# Designing a nanobody against a ClbS/DfsB family protein

The target is a ClbS/DfsB family four-helix bundle protein from Chloroflexota.

Target sequence: MDVIIFAREWSQPEANVRISAMSSVEQLLAELDGAREQLLVVIEMLPDEALIQPGAIGDWSIADVLVNLTVWESELVTALMQIEKGKRPTRLLAALAEAEAYNQARYEENQERELDRIFDDLIKVRLELEEWLETLNDRDLTDGQRYKWLNGRPLAHLIRQVTIENERRYLPAITHFAQQWQATQDEMEQGDVIPLATISILNTGE

Starting nanobody, numbered sequentially along the chain: QVQLQESGGGLVQPGGSLRLSCAASGTLFSVNSMGWYRQAPGKERELVASITKYGSTNYAESVEGRFTISRDNVKNTLYLQMNSLKPEDTAMYYCRDRILRSWGQGTQVTVSS

In silico complex, binder last:
Amino acid sequence: MDVIIFAREWSQPEANVRISAMSSVEQLLAELDGAREQLLVVIEMLPDEALIQPGAIGDWSIADVLVNLTVWESELVTALMQIEKGKRPTRLLAALAEAEAYNQARYEENQERELDRIFDDLIKVRLELEEWLETLNDRDLTDGQRYKWLNGRPLAHLIRQVTIENERRYLPAITHFAQQWQATQDEMEQGDVIPLATISILNTGE
Amino acid sequence: QVQLQESGGGLVQPGGSLRLSCAASGTLFSVNSMGWYRQAPGKERELVASITKYGSTNYAESVEGRFTISRDNVKNTLYLQMNSLKPEDTAMYYCRDRILRSWGQGTQVTVSS
């Protein structure tokens, strides 16, 4: 099944103003922010039951996707700590070499995690990641020769791969699932006699 | 934990202006995307404007050019400047920490002659 999404063009009203004044770290942080904004637009008004319902991506719920984003960003935090110590980030590199197995294992480990915990961890790991990224300079991020184990790729490319590209890869499927869920709820409200109190509760968006 | 308190609502004539404020308590205000939402009677709550940690903004089409969201990370305060108000802007306005999914209690804006 092809997931064909007509992606919205993101407006970046500050992008042109900031390009000449932004470091590569500031630009990367802004890109992380933008990718997270795209995810939030899709999921923020969904009720908890929609977030935990399987089937957004294969067997995964949206909550499982949030766990996946969190665990990869946590691996990246660990990698940045190792890099700061002058070490090769072998744990992250091993996970990337076997990414499907890594994803499956973390999915299985986290099946009992409560939704509030999932959101809390998403925030905490992102905050720690951003703190670590702010310790890097332009050379650390953009010089493809800075880290031999990257084989000519700049560190920023690895960071984008693990974070922004991972997050955006899930977005079309999550968007489709959210639209299907909303359509199902609209049909239930239109096709059944629903008490006005029930309709009012649903319409408050809580 | 974040507590959010909106203020600045009121009754205003069409074409008027109001400035809403949302005071946040807690250490996470400066690190999360924040938004203003509104709910008119009988309608679903909708996003009006959002602002990210780094200052990027997004607006609902119905308010673009008339409303301006901003944040003061020193005072932990979110603002919504609303100009050229119309009767259809009448609603309860809420601020939200979009990552923690926290809501404020709301402030009423009524635009009527």

Every structure and binding outcome here is a computational prediction, not a measurement.

## 1. Position 96

What happens to predicted affinity with R96N in the nanobody's CDR3? It falls. The change trades a long, positive side chain for a short, neutral one, but neither version docks convincingly, so contacts cannot explain the drop. The starting design remains the incumbent, our best so far.

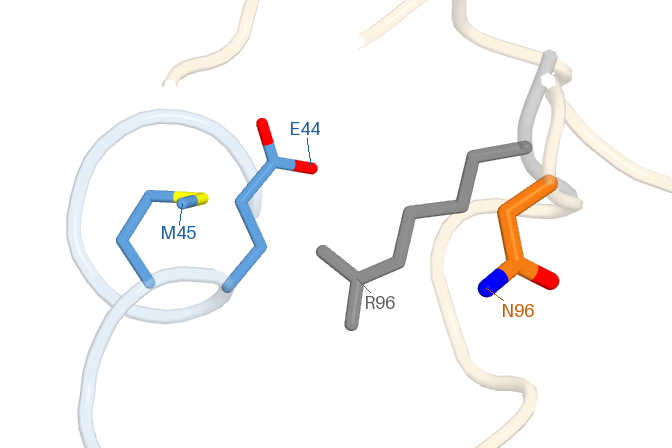
R96N near target E44 and M45, with the old side chain in gray, the new one in orange and target residues in blue. The close-ups each come from a single predicted structure, whose polar contacts are dashed; some don't hold up in repeat predictions, and the text doesn't count them.

## 2. Position 56

How does S56K in CDR2 look for binding? Unremarkable, with predicted binding about the same. Lysine adds reach and positive charge, yet the nanobody's placement stays uncertain. S56 stays.

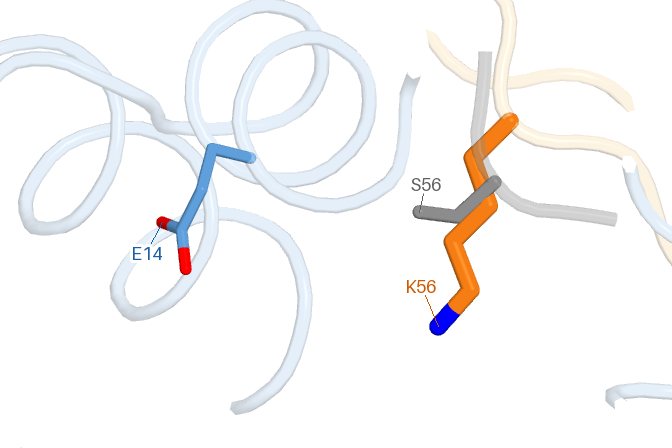
S56K near target E14.

## 3. Positions 32, 54 and 101

What is the impact of N32M/Y54F/R101T on binding? Negative, most likely. Each CDR loses a polar or charged group. With no reliable pose and all the changes made together, none can be singled out. The incumbent stands.

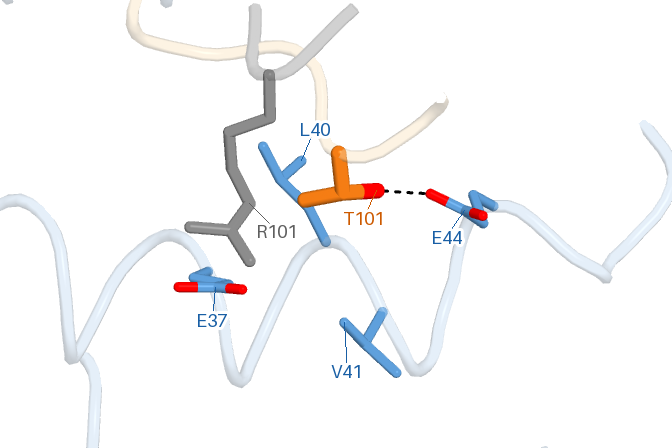
R101T near target E37, L40, V41 and E44, with the old binder laid onto the new pose.

## 4. Positions 56 and 98

Would we expect S56D/R98L to bind less well than the incumbent? Yes, weaker binding is predicted. CDR2 gains an acid and CDR3 loses an arginine, making the nanobody more negative. That could matter, but the docking is too uncertain to tell. Both changes are dropped.

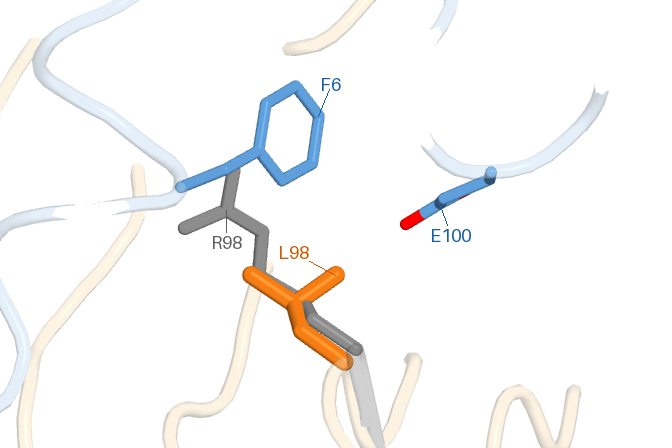
R98L near target F6 and E100, with the old binder laid onto the new pose.

## 5. Position 101

How does predicted affinity respond to R101K in CDR3? It falls. Lysine preserves the charge, so arginine's broader head and extra hydrogen-bond donors may matter here, though there is no dependable pose to confirm it. R101 stays.

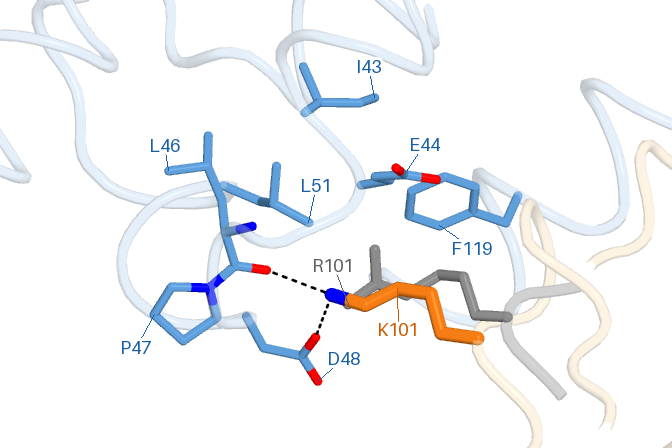
R101K near target I43, E44, D48 and F119.

## 6. Position 28

How does L28F in CDR1 look? Promising: predicted binding improves. The nanobody now takes up a credible position, with F28 resting against the target's I123. A broad ring plausibly suits this exposed hydrophobic spot on a helix. L28F joins the incumbent.

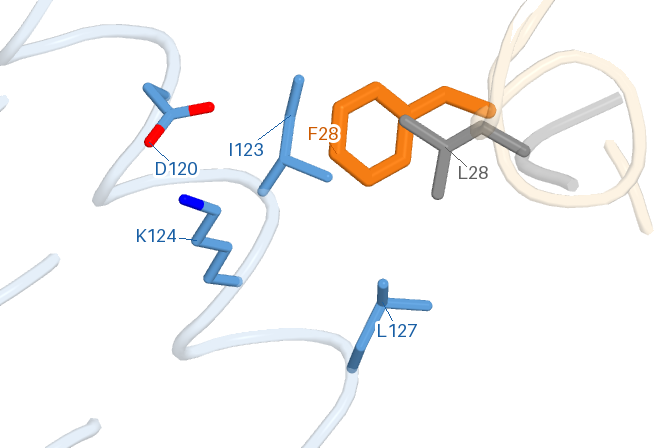
L28F beside target D120, I123, K124 and L127.

## 7. Position 33

What effect does S33F in CDR1 have on binding? A positive one, most likely. Serine only grazes the target's E37 and L40, whereas phenylalanine lies against both and reaches D33 and R36. The ring seems to fill a gap, covering the leucine and the carbon stems of its charged neighbors.

Elsewhere, the nanobody's K53 settles against target E130, and its Y54 backbone hydrogen-bonds to target D33. A close approach between like charges, nanobody E44 and target D186, also disappears. S33F is kept.

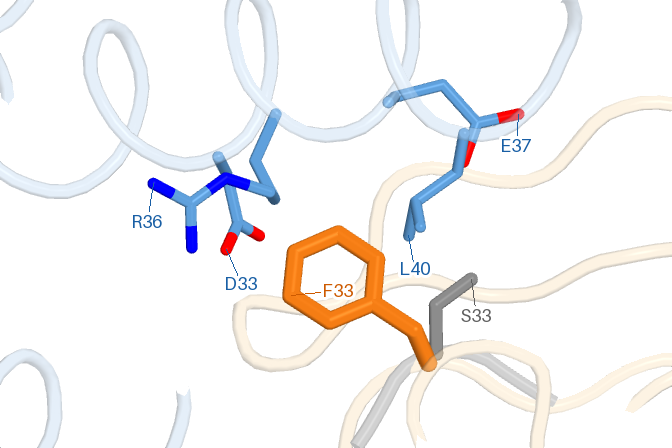
S33F beside target D33, R36, E37 and L40.

## 8. Position 53

Should we anticipate weaker binding from K53H in CDR2? No, comparable binding is predicted. Lysine forms a salt bridge with the target's E130 and a backbone hydrogen bond to its D33. Histidine replaces these with a hydrogen bond to E130, suggesting that a full positive charge is optional here. The incumbent keeps K53.

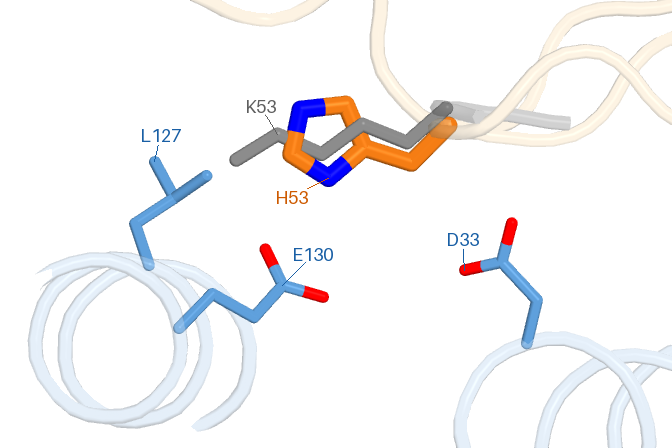
K53H beside target D33, L127 and E130.

## 9. Positions 99, 100 and 101

Where does I99K/L100F/R101H in CDR3 take predicted affinity? Sharply down, and the variant no longer docks reliably. In the incumbent, I99 nestles against the target's L40 and I123, while L100 just brushes I123. R101 forms a salt bridge with target D48, hydrogen-bonds to the L46 backbone and leans on F119.

Putting a charge on a hydrophobic patch and removing the arginine's polar grip are both plausible costs, but this step cannot separate them. All are discarded.

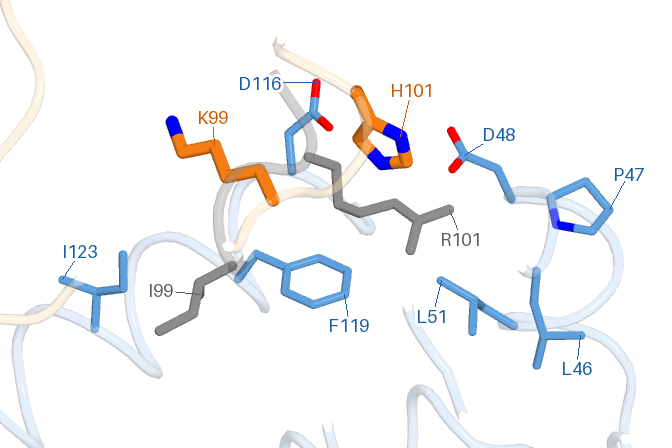
R101H and I99K near target L46, D48, F119 and I123, with the variant laid onto the earlier design's pose.

## 10. Positions 31 and 53

How does V31G/K53H look for binding? Favorable: the prediction improves. In CDR1, valine has no steady target contact, while glycine comes lightly up to the target's I123 and L127. H53 again swaps the salt bridge with target E130 for a hydrogen bond, and nanobody Y54 stops resting on target D33.

Since K53H alone makes little difference, the gain probably comes from glycine or from the pairing. Losing a side chain may let CDR1 sit closer to the helix. Both changes carry forward.

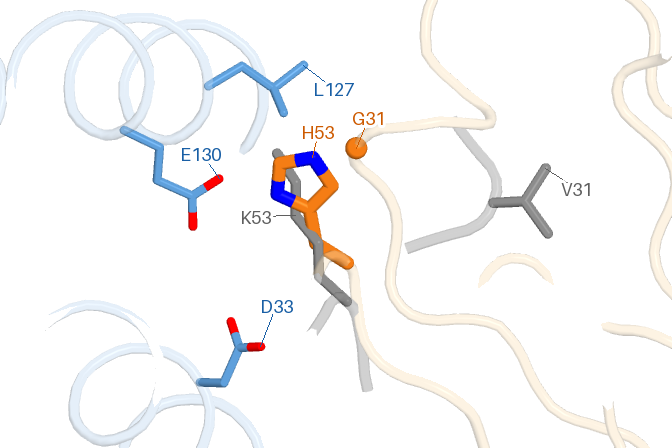
K53H and V31G near target D33, L127 and E130.

## 11. Positions 54, 99 and 100

How would we describe the impact of Y54F/I99V/L100I on binding? Strongly negative, most likely. Without its hydroxyl, CDR2 residue 54 loses its hydrogen bond to the target's E134, though it gains a backbone bond to D33. In CDR3, the shorter V99 keeps target I123 but lets go of R36 and L40, and I100 remains marginal. Nanobody W103 also parts from target M45.

Even conservative changes can thin an interface, although the blame here cannot be divided. The incumbent is unchanged.

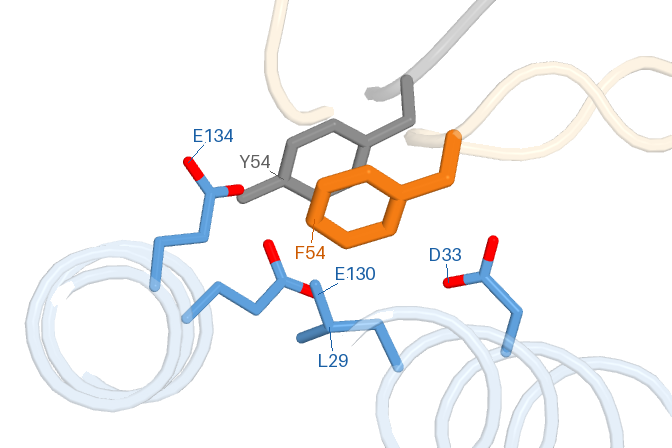
Y54F beside target L29, D33, E130 and E134.

## 12. Positions 54, 99 and 100 again

Would we expect Y54S/I99Y/L100R to bind less well than the incumbent? No, we would expect better binding. Y99 retains isoleucine's contacts with the target's R36, L40 and I123, extends to F119 and L122, and hydrogen-bonds to R36. Where leucine hardly engages, R100 forms salt bridges with target D116 and D120, bonds to the D116 backbone and lies along F119.

S54 gives up tyrosine's contacts for a hydrogen bond to target D33. Nanobody R101 moves from target F119 to I43 and E44, and W103 leaves target M45. A larger ring on the hydrophobic patch and a positive charge at its acidic rim make chemical sense, though neither is tested alone. The whole set is kept.

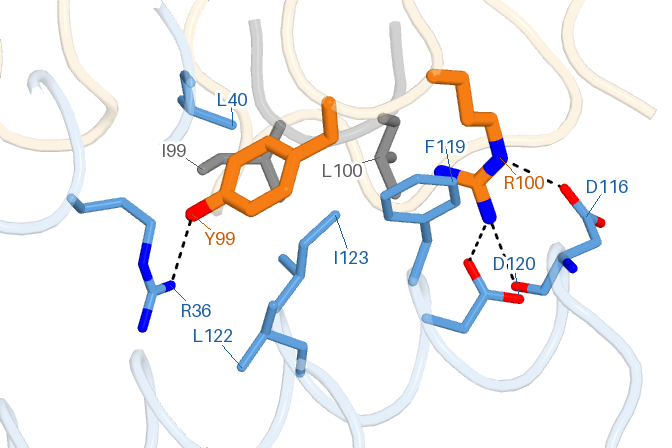
I99Y and L100R among target R36, L40, D116, F119, D120 and I123.

## 13. Positions 54 and 56

What does S54N/S56R in CDR2 do to predicted affinity? It rises. The pose shifts, and N54 hydrogen-bonds to both D33 and E130 on the target, where serine reaches only D33. S56 has no lasting contact, but R56 stretches across target L29 and A30, forms a salt bridge with D33 and bonds to the E26 backbone.

These hydrogen-bond donors appear well matched to the acidic surface. The neutral result for lysine in step 2 comes from a design without a settled pose, so it offers no clean comparison. Both changes enter the incumbent.

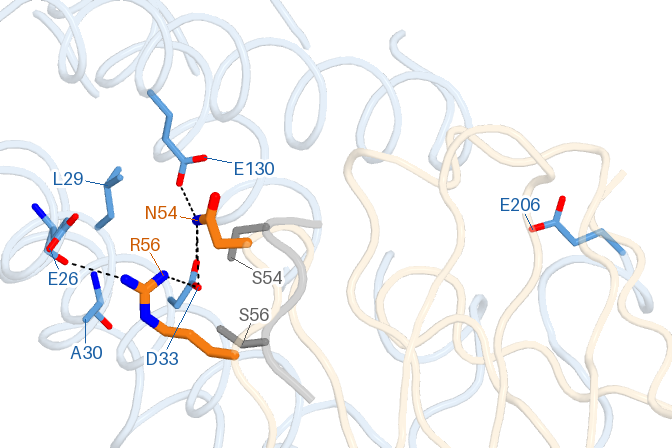
S56R and S54N beside target E26, L29, A30, D33 and E130.

## 14. Positions 33, 99 and 101

How does F33R/Y99L/R101M look? Very poor: predicted binding deteriorates badly. R33 gains a salt bridge with the target's D33, but leaves E37 and L40 and sits near the like-charged R126. L99 keeps the hydrophobic contacts while losing target R36. M101 only skims the surface, without arginine's bonds to target D48 and L46.

The pose shifts, pulling nanobody T52 off target D33 and H53 out of its snug fit with E130. New contacts from Y37 and W103 to target M45, and from R98 to target L40, apparently fail to compensate. Nothing is kept.

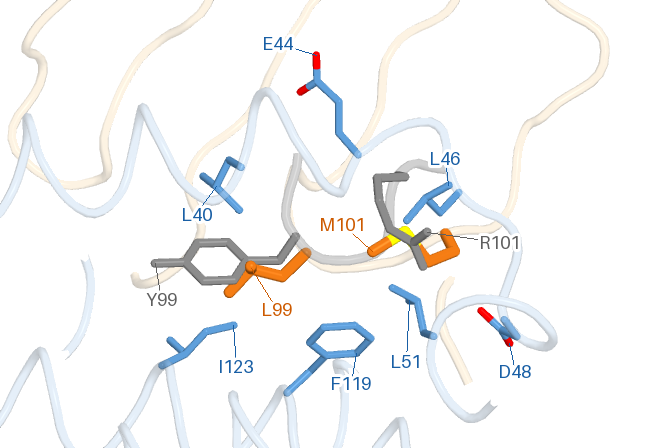
Y99L and R101M near target L40, E44, D48, F119 and I123.

## 15. Positions 52, 54 and 102

What is the effect of T52L/N54S/S102D on binding? Very negative, most likely. In CDR2, leucine still touches the target's D33 but cannot reproduce threonine's hydrogen bond. S54 loses the bond to target E130, and R56 no longer lies against target L29, A30 and D33.

CDR3 residue 102 has no steady contact either way, though an added acid may be unwelcome near this surface. A weakened network around target D33 is a reasonable explanation, with no single change proven responsible. The incumbent holds.

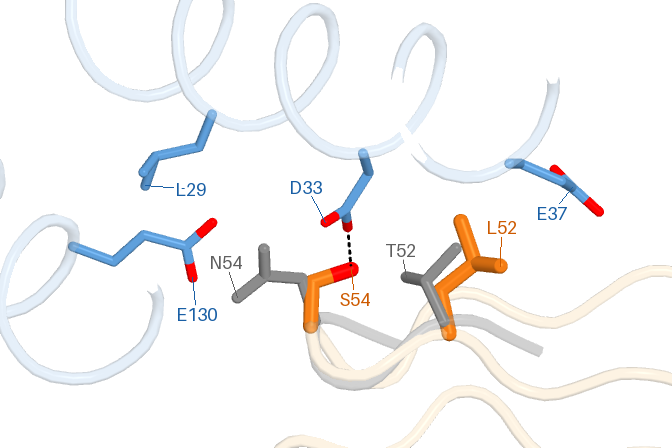
N54S and T52L near target L29, D33, E37 and E130.

## 16. Positions 31, 33 and 100

Should we anticipate weaker binding from G31S/F33W/R100P? Yes, far weaker binding is predicted, and the pose becomes unreliable. Proline cannot make R100's salt bridges with the target's D116 and D120, and it constrains the CDR3 backbone. Serine and tryptophan add bulk where CDR1 already meets the target. Any of these could contribute, and all are dropped.

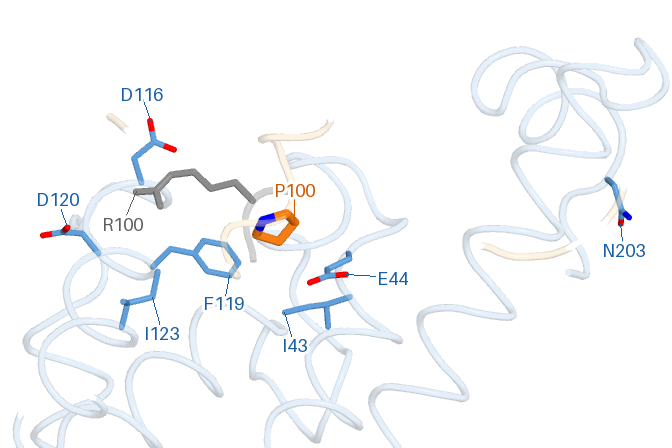
R100P near target D116, F119, D120 and I123.

## 17. Positions 31 and 101

How does predicted affinity change with G31K/R101I? It falls steeply. K31 makes firmer contact with the target's L127 than glycine does. I101, however, merely brushes target L46, losing the D48 salt bridge, the backbone bond and the fit against I43, E44 and L51.

As the pose shifts, nanobody R98 meets target L40, but F28 leaves target K124 and R100 loses its bond to the D116 backbone. The loss of arginine fits the earlier results at 101, though lysine may also crowd CDR1. Neither change is kept.

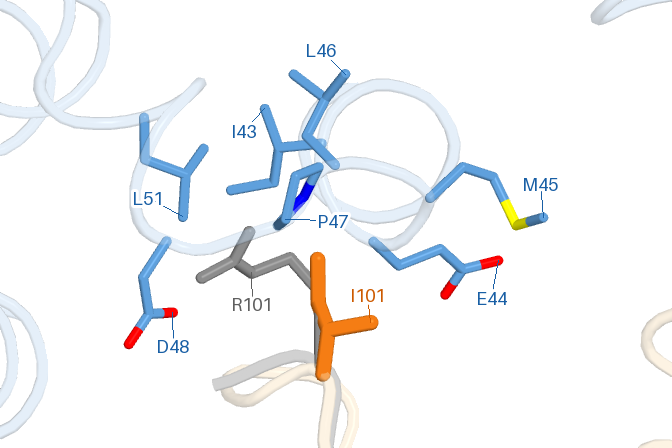
R101I near target I43, E44, L46, D48 and L51.

## 18. Positions 28 and 54

How does F28I/N54G look for binding? Unremarkable, with little predicted change. Like phenylalanine, I28 covers the target's I123 and K124, but it touches D120 in place of L127. G54 loses the hydrogen bonds to target D33 and E130. Unless the changes offset each other, both positions have some latitude, which hints that R56 matters more than N54 in step 13. The incumbent stays.

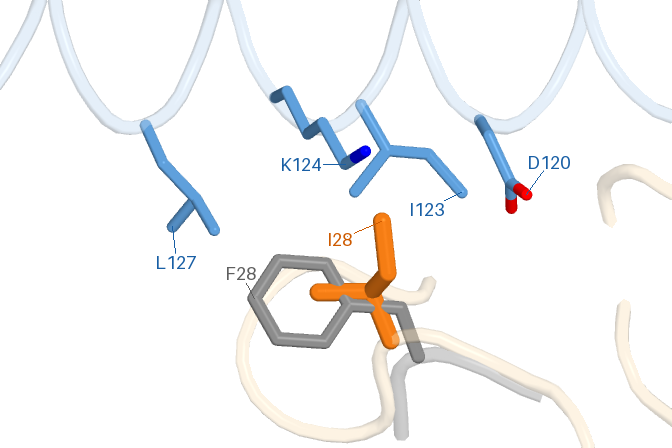
F28I beside target D120, I123, K124 and L127.

## What this target wants

The best design is the one from step 13, carrying L28F/V31G/S33F/K53H/Y54N/S56R/I99Y/L100R. It has a confidently modelled interface and is predicted to bind far better than the start.

Final sequence: QVQLQESGGGLVQPGGSLRLSCAASGTFFSGNFMGWYRQAPGKERELVASITHNGRTNYAESVEGRFTISRDNVKNTLYLQMNSLKPEDTAMYYCRDRYRRSWGQGTQVTVSS

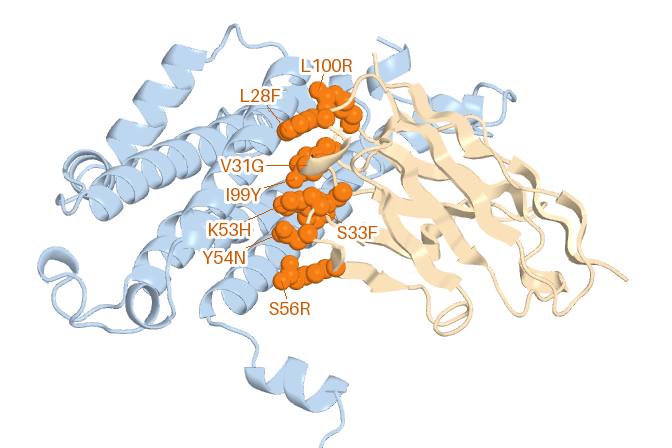
The final complex, with the target in pale blue, the binder in pale orange and side chains that differ from the start as orange spheres.

The predictions favor aromatic side chains over the target's hydrophobic helix faces. Nanobody F33 covers target L40, and Y99 spans L40, F119, L122 and I123 while bonding to R36. F28 covers target I123 and L127, though isoleucine may serve too. Nearby, glycine is favored at nanobody position 31.

Around that center, they favor arginines facing acids: nanobody R56 with target D33, R98 with E37 and E44, R100 with D116 and D120, and R101 with D48. Every variant replacing R101 fares worse, even the one with lysine. Nanobody T52, H53 and N54 donate hydrogen bonds to target D33 or E130, with some apparent freedom at 53 and 54. R96 and framework Y37 bond to the target's E44.

The modelled results argue against removing the CDR3 arginines, shrinking residue 99, putting charges at 33 or 99, enlarging 31, losing the hydroxyl at 52 or adding acids. Most of these warnings come from combined changes, so they are firmer as a pattern than for any one position.